The target is an MKRN2 opposite strand protein-like C-terminal domain-containing protein from Caenogastropoda, possibly a single domain of it: MHRQPPTSSNSPLWPDLKCFQHCDRNANIMCCCVPLVCPLCRQDTSVTPMRIPPYILPSPFIASNKARCSIVLKPTLGDFVRNYTHTADLHIGVTDSRGCCHDFDEEGFHVGGIWQQCLAIPMVTQTSLQGGLTPSSWDHSLGIFADPNNWTVQRYHERDRNCFDFVLQFLCYAGLQQVLGHKVLADKEVFCHEFLQQRTHKASQYVNLYRRVLNEGYVLDVAKF

The starting design is a 63-residue minibinder: VRVFKASSFFFLLFYFYQVDDYTIFVFFDDDGDFEVASFENDEEGEEEEEEFRRRYLGDDDDD

Structure prediction before any mutation:
């Protein structure tokens, strides 16, 4: 399904990636817009049958206001599709049960920002994973922990008290050390490596494919299976 | 190091679809490239899908 960009003052979101097969069962064509001419057989795609019609490749990204009781992650500058690289600086925050984002940076404590393209990690699940946390108890803990008097510009430090410290200390305050692991919540490098890396890897692979599609118009994937 | 060998046994599944007469897997292959495999919902395609799941996804649906 091709998503229409909004016409409002907000910039259009990036169109969905799609995949289809036209004439060859071993050739998957990835694109934002279906090419007018099949890259393999050169026939008009609008009037010839397709083996598999276009379907959307799900984006790993979501708007932060749609992520509830979640850790949310974005590049510090810009968005994933345009700006993410393996060396990109990342910013992190916490959403409440209504999708209200709470985060801390060099300009201080922020509430209610909307990150149009972020990775979200839901934290409130069935009791077996979260030790009995509910959206209500999550919101309560976040409301107490996220005190603007404790998370001030004057206390910001790039290495010792940054956006990751805000999130990790909140997760400890909410009692998630047993569920997530004491080492994971005690060390930002361990947290990034063991908790974030697989998700940022997925994001990187999606972005690399997206950029290839933007550059070439389509990407042809020859299946071996 | 042997972790790489174990990891190369199985691809990392990204998404799974059913679209019309096809079952479609979207995954990362051995090289970490984003790949698609599709199988028809007929007898031959179902056999190919079962082999793909077993060999590349570690899904032992032998029952």
């Amino acid at each position: 399904m091709h998503r229409q960009p909004p016409t409002s003052s907000n910039s259009p979101l990036w169109p969905d990636l799609k995949c289809f097969q036209h004439c060859d069962r071993n050739a998957n064509i990835m694109c934002c817009c279906v090419p007018l001419v099949c890259p393999l057989c050169r026939q008009d795609t609008s009037v010839t049958p397709m083996r598999i019609p276009p379907y959307i490749l799900p984006s790993p990204f979501i708007a932060s206001n749609k992520a509830r009781c979640s850790i949310v992650l974005k590049p510090t500058l810009g968005d994933f599709v345009r700006n993410y690289t393996h060396t990109a600086d990342l910013h992190i925050g916490v959403t409440d049960s209504r999708g209200c984002c709470h985060d801390f940076d060099e300009e201080g404590f922020h509430v209610g920002g909307i990150w149009q393209q972020c990775l979200a990690i839901p934290m409130v699940t069935q009791t077996s994973l979260q030790g009995g946390l509910t959206p209500s108890s999550w919101d309560h803990s976040l409301g107490i922990f996220a005190d603007p008097n404790n998370w001030t510009v004057q206390r910001y430090h790039e290495r010792d008290r940054n956006c990751f410290d805000f999130v990790l200390q909140f997760l400890c305050y909410a009692g998630l050390q047993q569920v997530l692991g004491h080492k994971v919540l005690a060390d930002k490098e361990v947290f990034c490596h063991e908790f974030l890396q697989q998700r940022t890897h997925k994001a990187s692979q999606y972005v690399n494919l997206y950029r290839r599609v933007l550059n070439e118009g389509y990407v042809l994937d020859v299946a071996k299976f | 190091v042997r972790v790489f060998k174990a990891s190369s046994f199985f691809f990392l599944l990204f998404y799974f679809y059913q679209v019309d007469d096809y079952t479609i897997f979207v995954f990362f292959d051995d090289d970490g490239d984003f790949e698609v495999a599709s199988f028809e919902n007929d007898e031959e395609g179902e056999e190919e899908e079962e082999e793909f799941r077993r060999r590349y996804l570690g899904d032992d649906d032998d029952d």

The target site combines helical residues, including His201, Lys202, Gln205, Tyr206 and Leu209, with strand residues Asn28, Met30 and Asp221 and loops that include the stretch from Arg51 to Pro60 and the terminal Phe225. All structures and effects on binding are computed by a predictive model, not measured. The starting design, which the model cannot place reliably on the target, is the first parent sequence.

## Variant 1: position 15

The substitution p.Tyr15Trp is predicted to be neutral. It enlarges an aromatic side chain in the binder's first strand, but the binding mode remains uncertain. The parent sequence is kept.

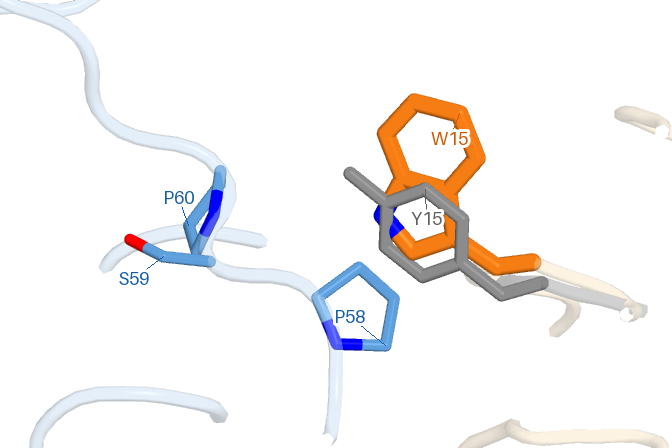
Binder p.Tyr15Trp near target Pro58, Ser59 and Pro60, with the old side chain gray, the new one orange and target residues blue. Each close-up shows one of several predicted models, with close polar atoms joined by dashes; the text counts only contacts that most of the models share.

## Variant 2: the first and third strands

With p.Leu12Met + p.Tyr15Ala + p.Phe34Leu + p.Glu35Met, predicted affinity is about the same. Removing two aromatic rings and a charge from these strands yields no dependable pose, and the substitutions are dropped.

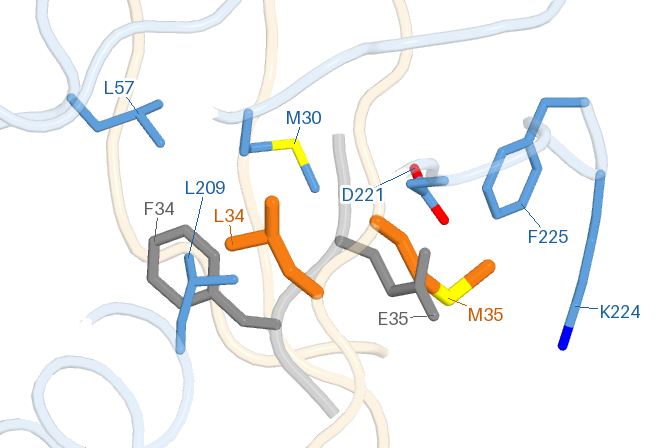
Binder p.Phe34Leu + p.Glu35Met with target Met30, Leu57, Leu209, Asp221, Lys224 and Phe225.

## Variant 3: strands and helix

The combination p.Tyr15Leu + p.Gly32Gln + p.Glu35Tyr + p.Tyr56Val is less likely to bind, by the model. Neither it nor its parent docks convincingly, so contacts cannot explain the decline. It is discarded.

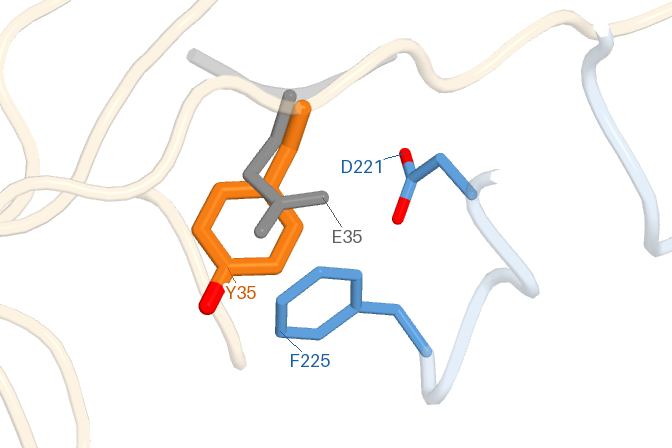
Binder p.Glu35Tyr with target Asp221 and Phe225.

## Variant 4: position 22

Introducing p.Tyr22Asp is predicted to be deleterious. A small acid replaces a ring in the second strand, but there is still no reliable interface from which to read a cause. Tyr22 stays.

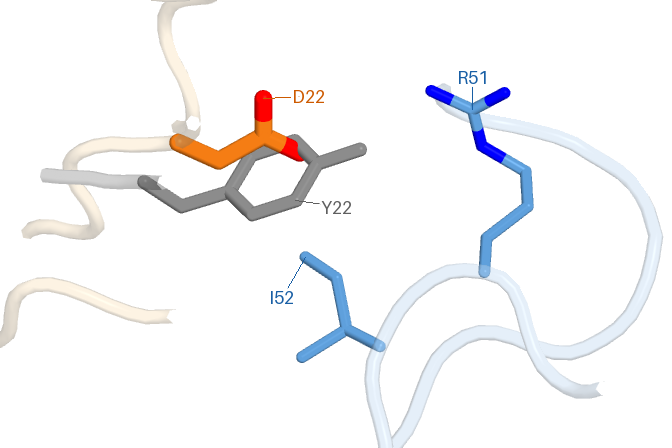
Binder p.Tyr22Asp with target Arg51 and Ile52.

## Variant 5: position 32

The p.Gly32Asp variant is expected to be a stronger binder, and the model now finds a defined pose. Glycine offers no side chain, whereas Asp32, in the third strand, hydrogen bonds to target His201 and Gln205 and rests against the latter. These residues lie about one helical turn apart, so a carboxylate can bridge them and plausibly anchor the strand. This becomes the parent sequence.

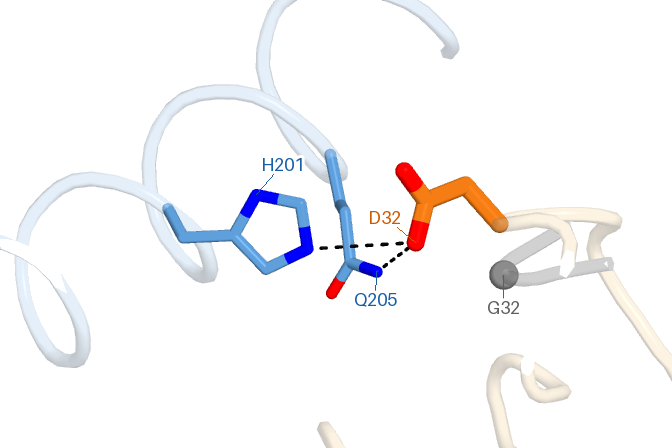
Binder p.Gly32Asp with target His201 and Gln205.

## Variant 6: positions 34, 35, 38 and 56

For p.Phe34Met + p.Glu35Asp + p.Ser38Asn + p.Tyr56Phe, predicted affinity is far lower, and the defined pose disappears. In the parent, binder Phe34 lies against target Met30, Leu57, Leu209 and Asp221, while Glu35 forms a salt bridge with target Lys224. Binder Ser38 hydrogen bonds to target Gln21, and Tyr56, in the binder's helix, touches target Phe225. Every substitution thus alters a contact residue, and none can be blamed alone. The set is rejected.

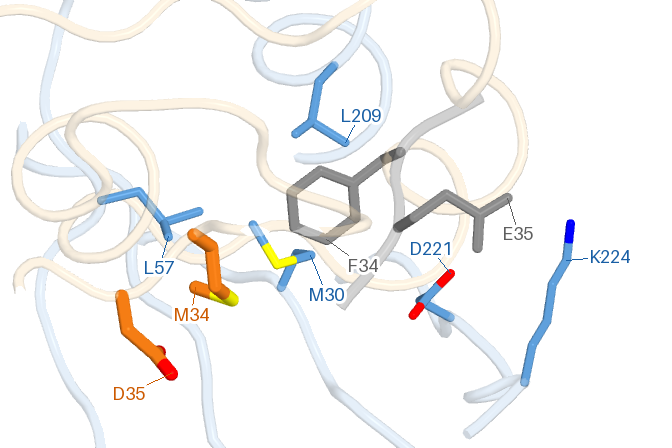
Binder p.Phe34Met + p.Glu35Asp laid onto the parent's pose, with target Met30, Leu57, Leu209, Asp221 and Lys224.

## Variant 7: positions 22, 34, 37 and 56

The variant p.Tyr22Trp + p.Phe34Met + p.Ala37Leu + p.Tyr56Asn is much less likely to bind, by the model, and also loses the pose. In the parent, binder Tyr22 meets target Ile52, and Ala37 and Tyr56 both meet target Phe225. Extra bulk at 22 or 37 might crowd these surfaces, while asparagine removes a ring. Sharing p.Phe34Met with the previous variant casts suspicion on that substitution, though both also alter position 56. The parent is retained.

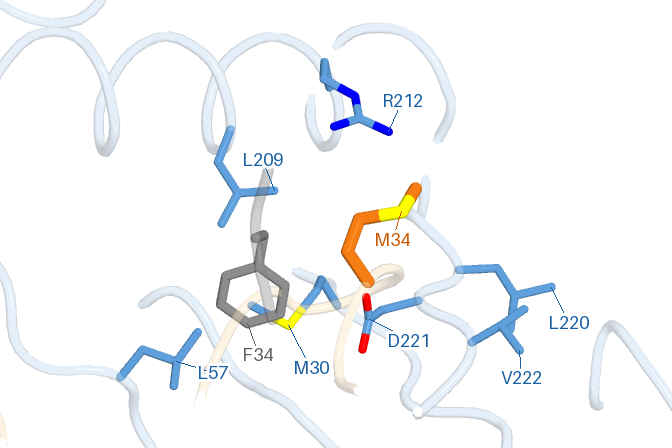
Binder p.Phe34Met laid onto the parent's pose, with target Met30, Leu57, Leu209, Asp221 and neighbors.

## Variant 8: glutamate at 32

The substitution p.Asp32Glu is predicted to be strongly deleterious. The binder no longer has a settled position, so the hydrogen bonds to target His201 and Gln205 cannot be traced. Glutamate keeps the charge but adds a methylene group, suggesting that reach and geometry matter here. Asp32 stays.

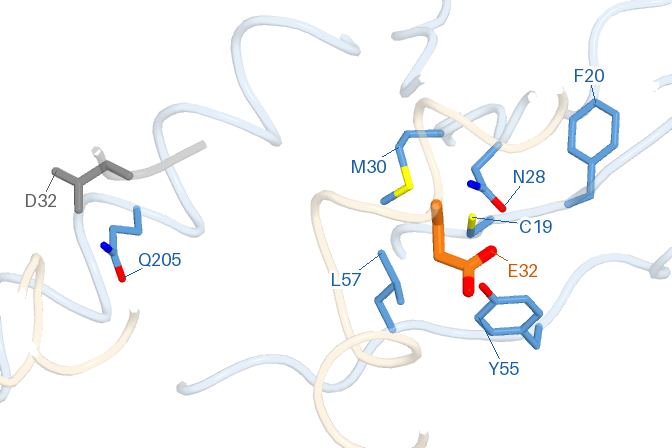
Binder p.Asp32Glu laid onto the parent's pose, with target Asn28, Met30, Tyr55, Leu57, Gln205 and neighbors.

## Variant 9: histidine at 32

With p.Asp32His, the design is expected to be a weaker binder, again without a reliable pose. Histidine can hydrogen bond, but it is bulkier and lacks the negative charge. Taken with glycine and glutamate, it suggests that target His201 and Gln205 are best served by a short carboxylate. The parent is unchanged.

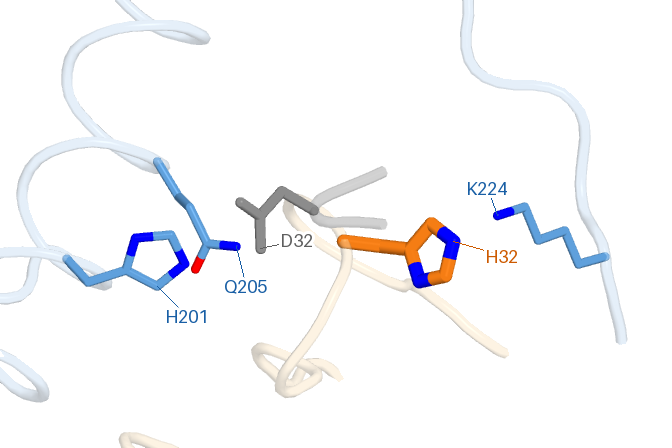
Binder p.Asp32His with target His201, Gln205 and Lys224.

## Variant 10: position 35

Predicted affinity is higher with p.Glu35Arg. Binder Glu35 pairs with target Lys224 but also sits close to the like-charged Asp221. Arg35 instead forms a salt bridge with Asp221 and lies against it and Phe225, so the gain probably reflects repulsion turned into attraction.

The pose also shifts. Binder Val26 reaches target Pro58, Phe28 moves from target Gln205 to Lys202, and Ile24 leaves target Ile52. Binder Asp32 settles against His201 while giving up its hydrogen bond to Gln205. Arg35 is carried forward.

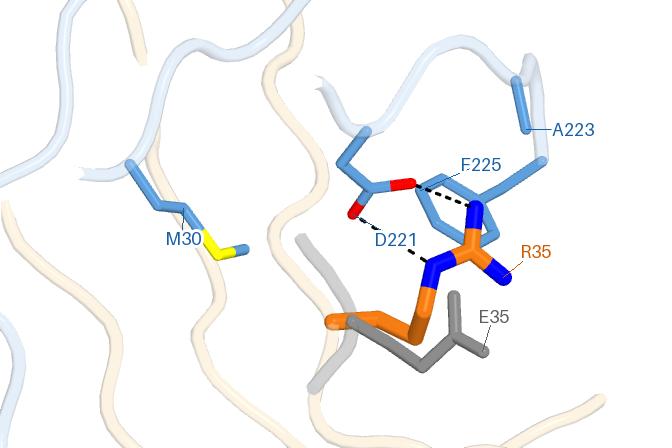
Binder p.Glu35Arg, with the old binder laid onto the new pose, beside target Met30, Asp221, Ala223 and Phe225.

## Variant 11: histidine at 22

The substitution p.Tyr22His is predicted to be beneficial. The smaller ring keeps tyrosine's contact with target Ile52. As the pose adjusts, binder Glu40 gains a salt bridge with target Arg51, and Arg35 loses some packing against Asp221. A compact ring may preserve a surface that aspartate could not supply while letting the binder reseat, although the contact at 22 alone does not explain the gain. This is the new parent sequence.

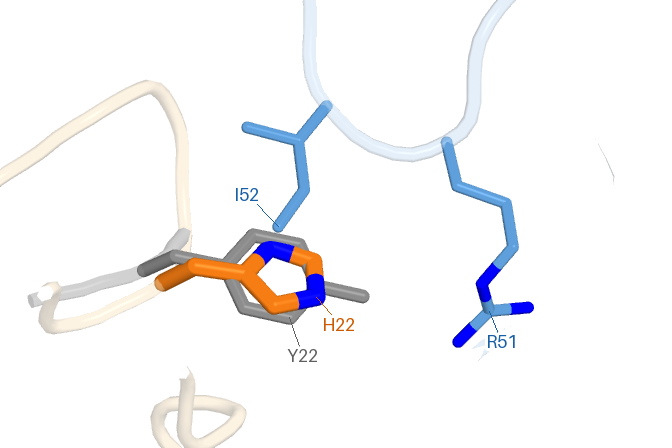
Binder p.Tyr22His with target Arg51 and Ile52.

## Variant 12: positions 2, 12, 24 and 33

The combination p.Arg2Lys + p.Leu12Asp + p.Ile24Val + p.Asp33Asn is more likely to bind, by the model. Binder Leu12 has no consistent partner, whereas Asp12 forms a salt bridge with target Lys202. Asn33 hydrogen bonds to target Gln205, which Asp33 only grazes; an amide can both donate and accept such bonds.

Binder Val24 preserves the contact with target Tyr55, loop residue Lys2 merely brushes target Arg3, and a shift brings Phe28 against target Tyr206. The new polar pairings are plausible contributors, but neither is tested alone. All four substitutions are kept.

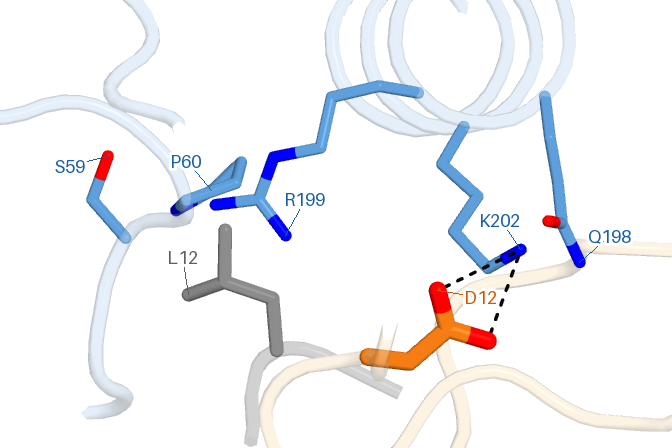
Binder p.Leu12Asp with target Ser59, Pro60, Gln198, Arg199 and Lys202.

## Variant 13: position 56

Predicted affinity is essentially unchanged by p.Tyr56Val. Valine hardly reaches target Phe225, against which the tyrosine ring rests. In the shifted pose, binder Arg55 hydrogen bonds to the Phe225 backbone, perhaps compensating, and Tyr17 leaves target Pro6. The ring at 56 seems dispensable here, but the parent is retained.

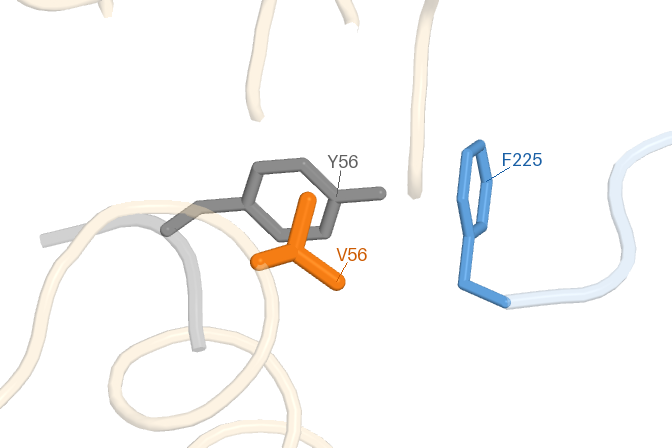
Binder p.Tyr56Val with target Phe225.

## Variant 14: loops and the first strand

The variant p.Ala6Arg + p.Phe9Lys + p.Tyr17Leu + p.Asp42Thr is expected to be a stronger binder. Loop positions 6 and 42 have no lasting target contact before or after. Lys9 gives up the contacts of Phe9 with target Met123 and Leu180, while Leu17 abandons those of Tyr17 with target Pro5 and Pro6 and only skims Tyr55 and Ile56.

The binder moves, laying Phe14 across target Pro58, Ser59 and Pro60, a surface whose proline rings suit an aromatic partner. Binder Val26, Phe28 and Val36 lose contact with target Pro58, Tyr206 and Cys19, respectively. Releasing outlying contacts may allow a better fit, though no single substitution can take the credit. This becomes the parent sequence.

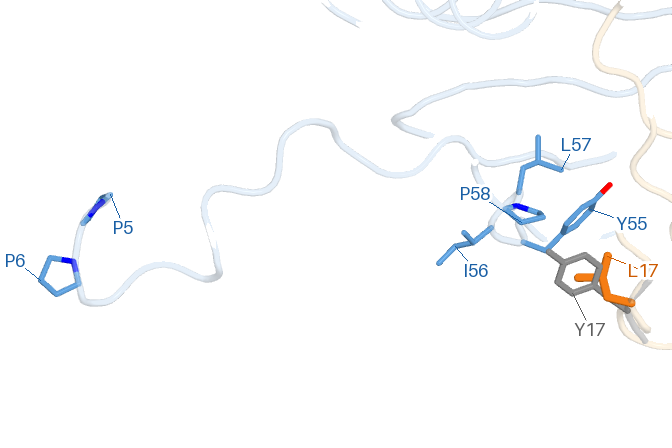
Binder p.Tyr17Leu with target Pro5, Pro6, Tyr55, Ile56, Leu57 and Pro58.

## Variant 15: position 34

The substitution p.Phe34Ile is predicted to be deleterious. Binder Phe34 spans target Leu57, Tyr206 and Leu209, whereas the shorter, branched isoleucine misses Leu57. The shifted pose brings binder Leu17 against target Tyr55 and Ser38 into a hydrogen bond with target Gln21, but separates Asp12 from Lys202 and Phe14 from Pro58. The full ring probably both fills this hydrophobic patch and positions the sheet. Phe34 stays.

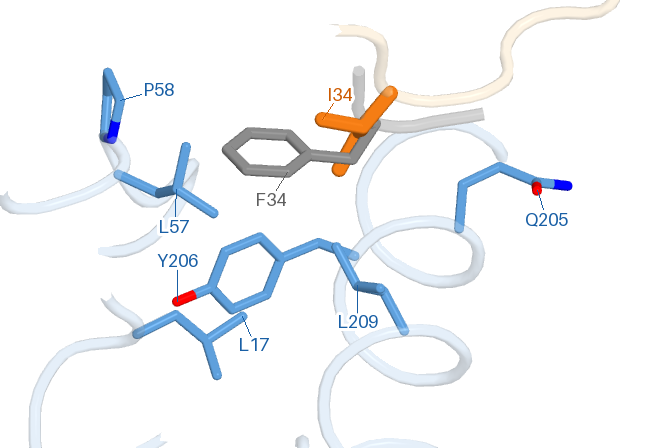
Binder p.Phe34Ile with target Leu17, Leu57, Pro58, Gln205, Tyr206 and Leu209.

## What the target asks of a binder

The best design overall is variant 14, with a confidently modelled interface and a predicted affinity far above that of the start: VKVFKRSSKFFDLFYFLQVDDHTVFVFFDDDDNFRVASFENTEEGEEEEEEFRRRYLGDDDDD

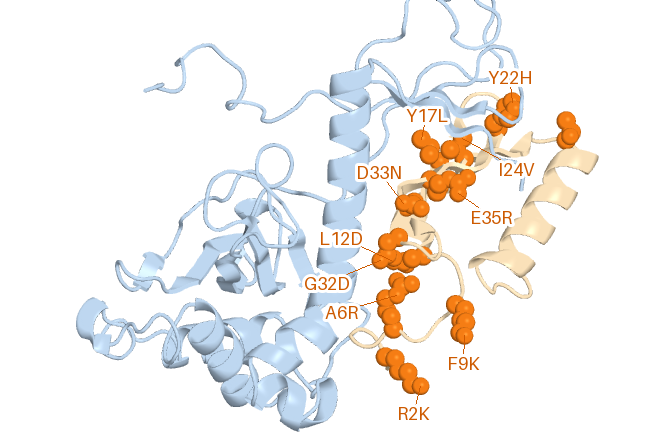
The final complex, with the target pale blue, the binder pale orange and side chains that differ from the start as orange spheres.

The predictions favor an interface centered on the binder's third strand. Position 32 calls for aspartate, which in the final model hydrogen bonds to target His201 and forms a salt bridge with Lys202. Position 34 suits phenylalanine, against target Leu57, Tyr206 and Leu209, and position 35 suits arginine, opposite target Asp221. Binder Val36 adds a backbone hydrogen bond to target Asn28.

Around this core, the model favors histidine at 22 beside target Ile52. With less direct evidence, it favors an acid at 12 for target Lys202, an amide at 33 for Gln205 and an aromatic ring at 14 over Pro58 to Pro60. Binder Phe27, Ala37, Phe52 and Tyr56 surround target Phe225, although position 56 tolerates valine.

The predictions argue against glycine, glutamate or histidine at 32, glutamate at 35 and aspartate at 22. They also caution against trading the ring at 34 for an aliphatic side chain, even one that is comparably hydrophobic.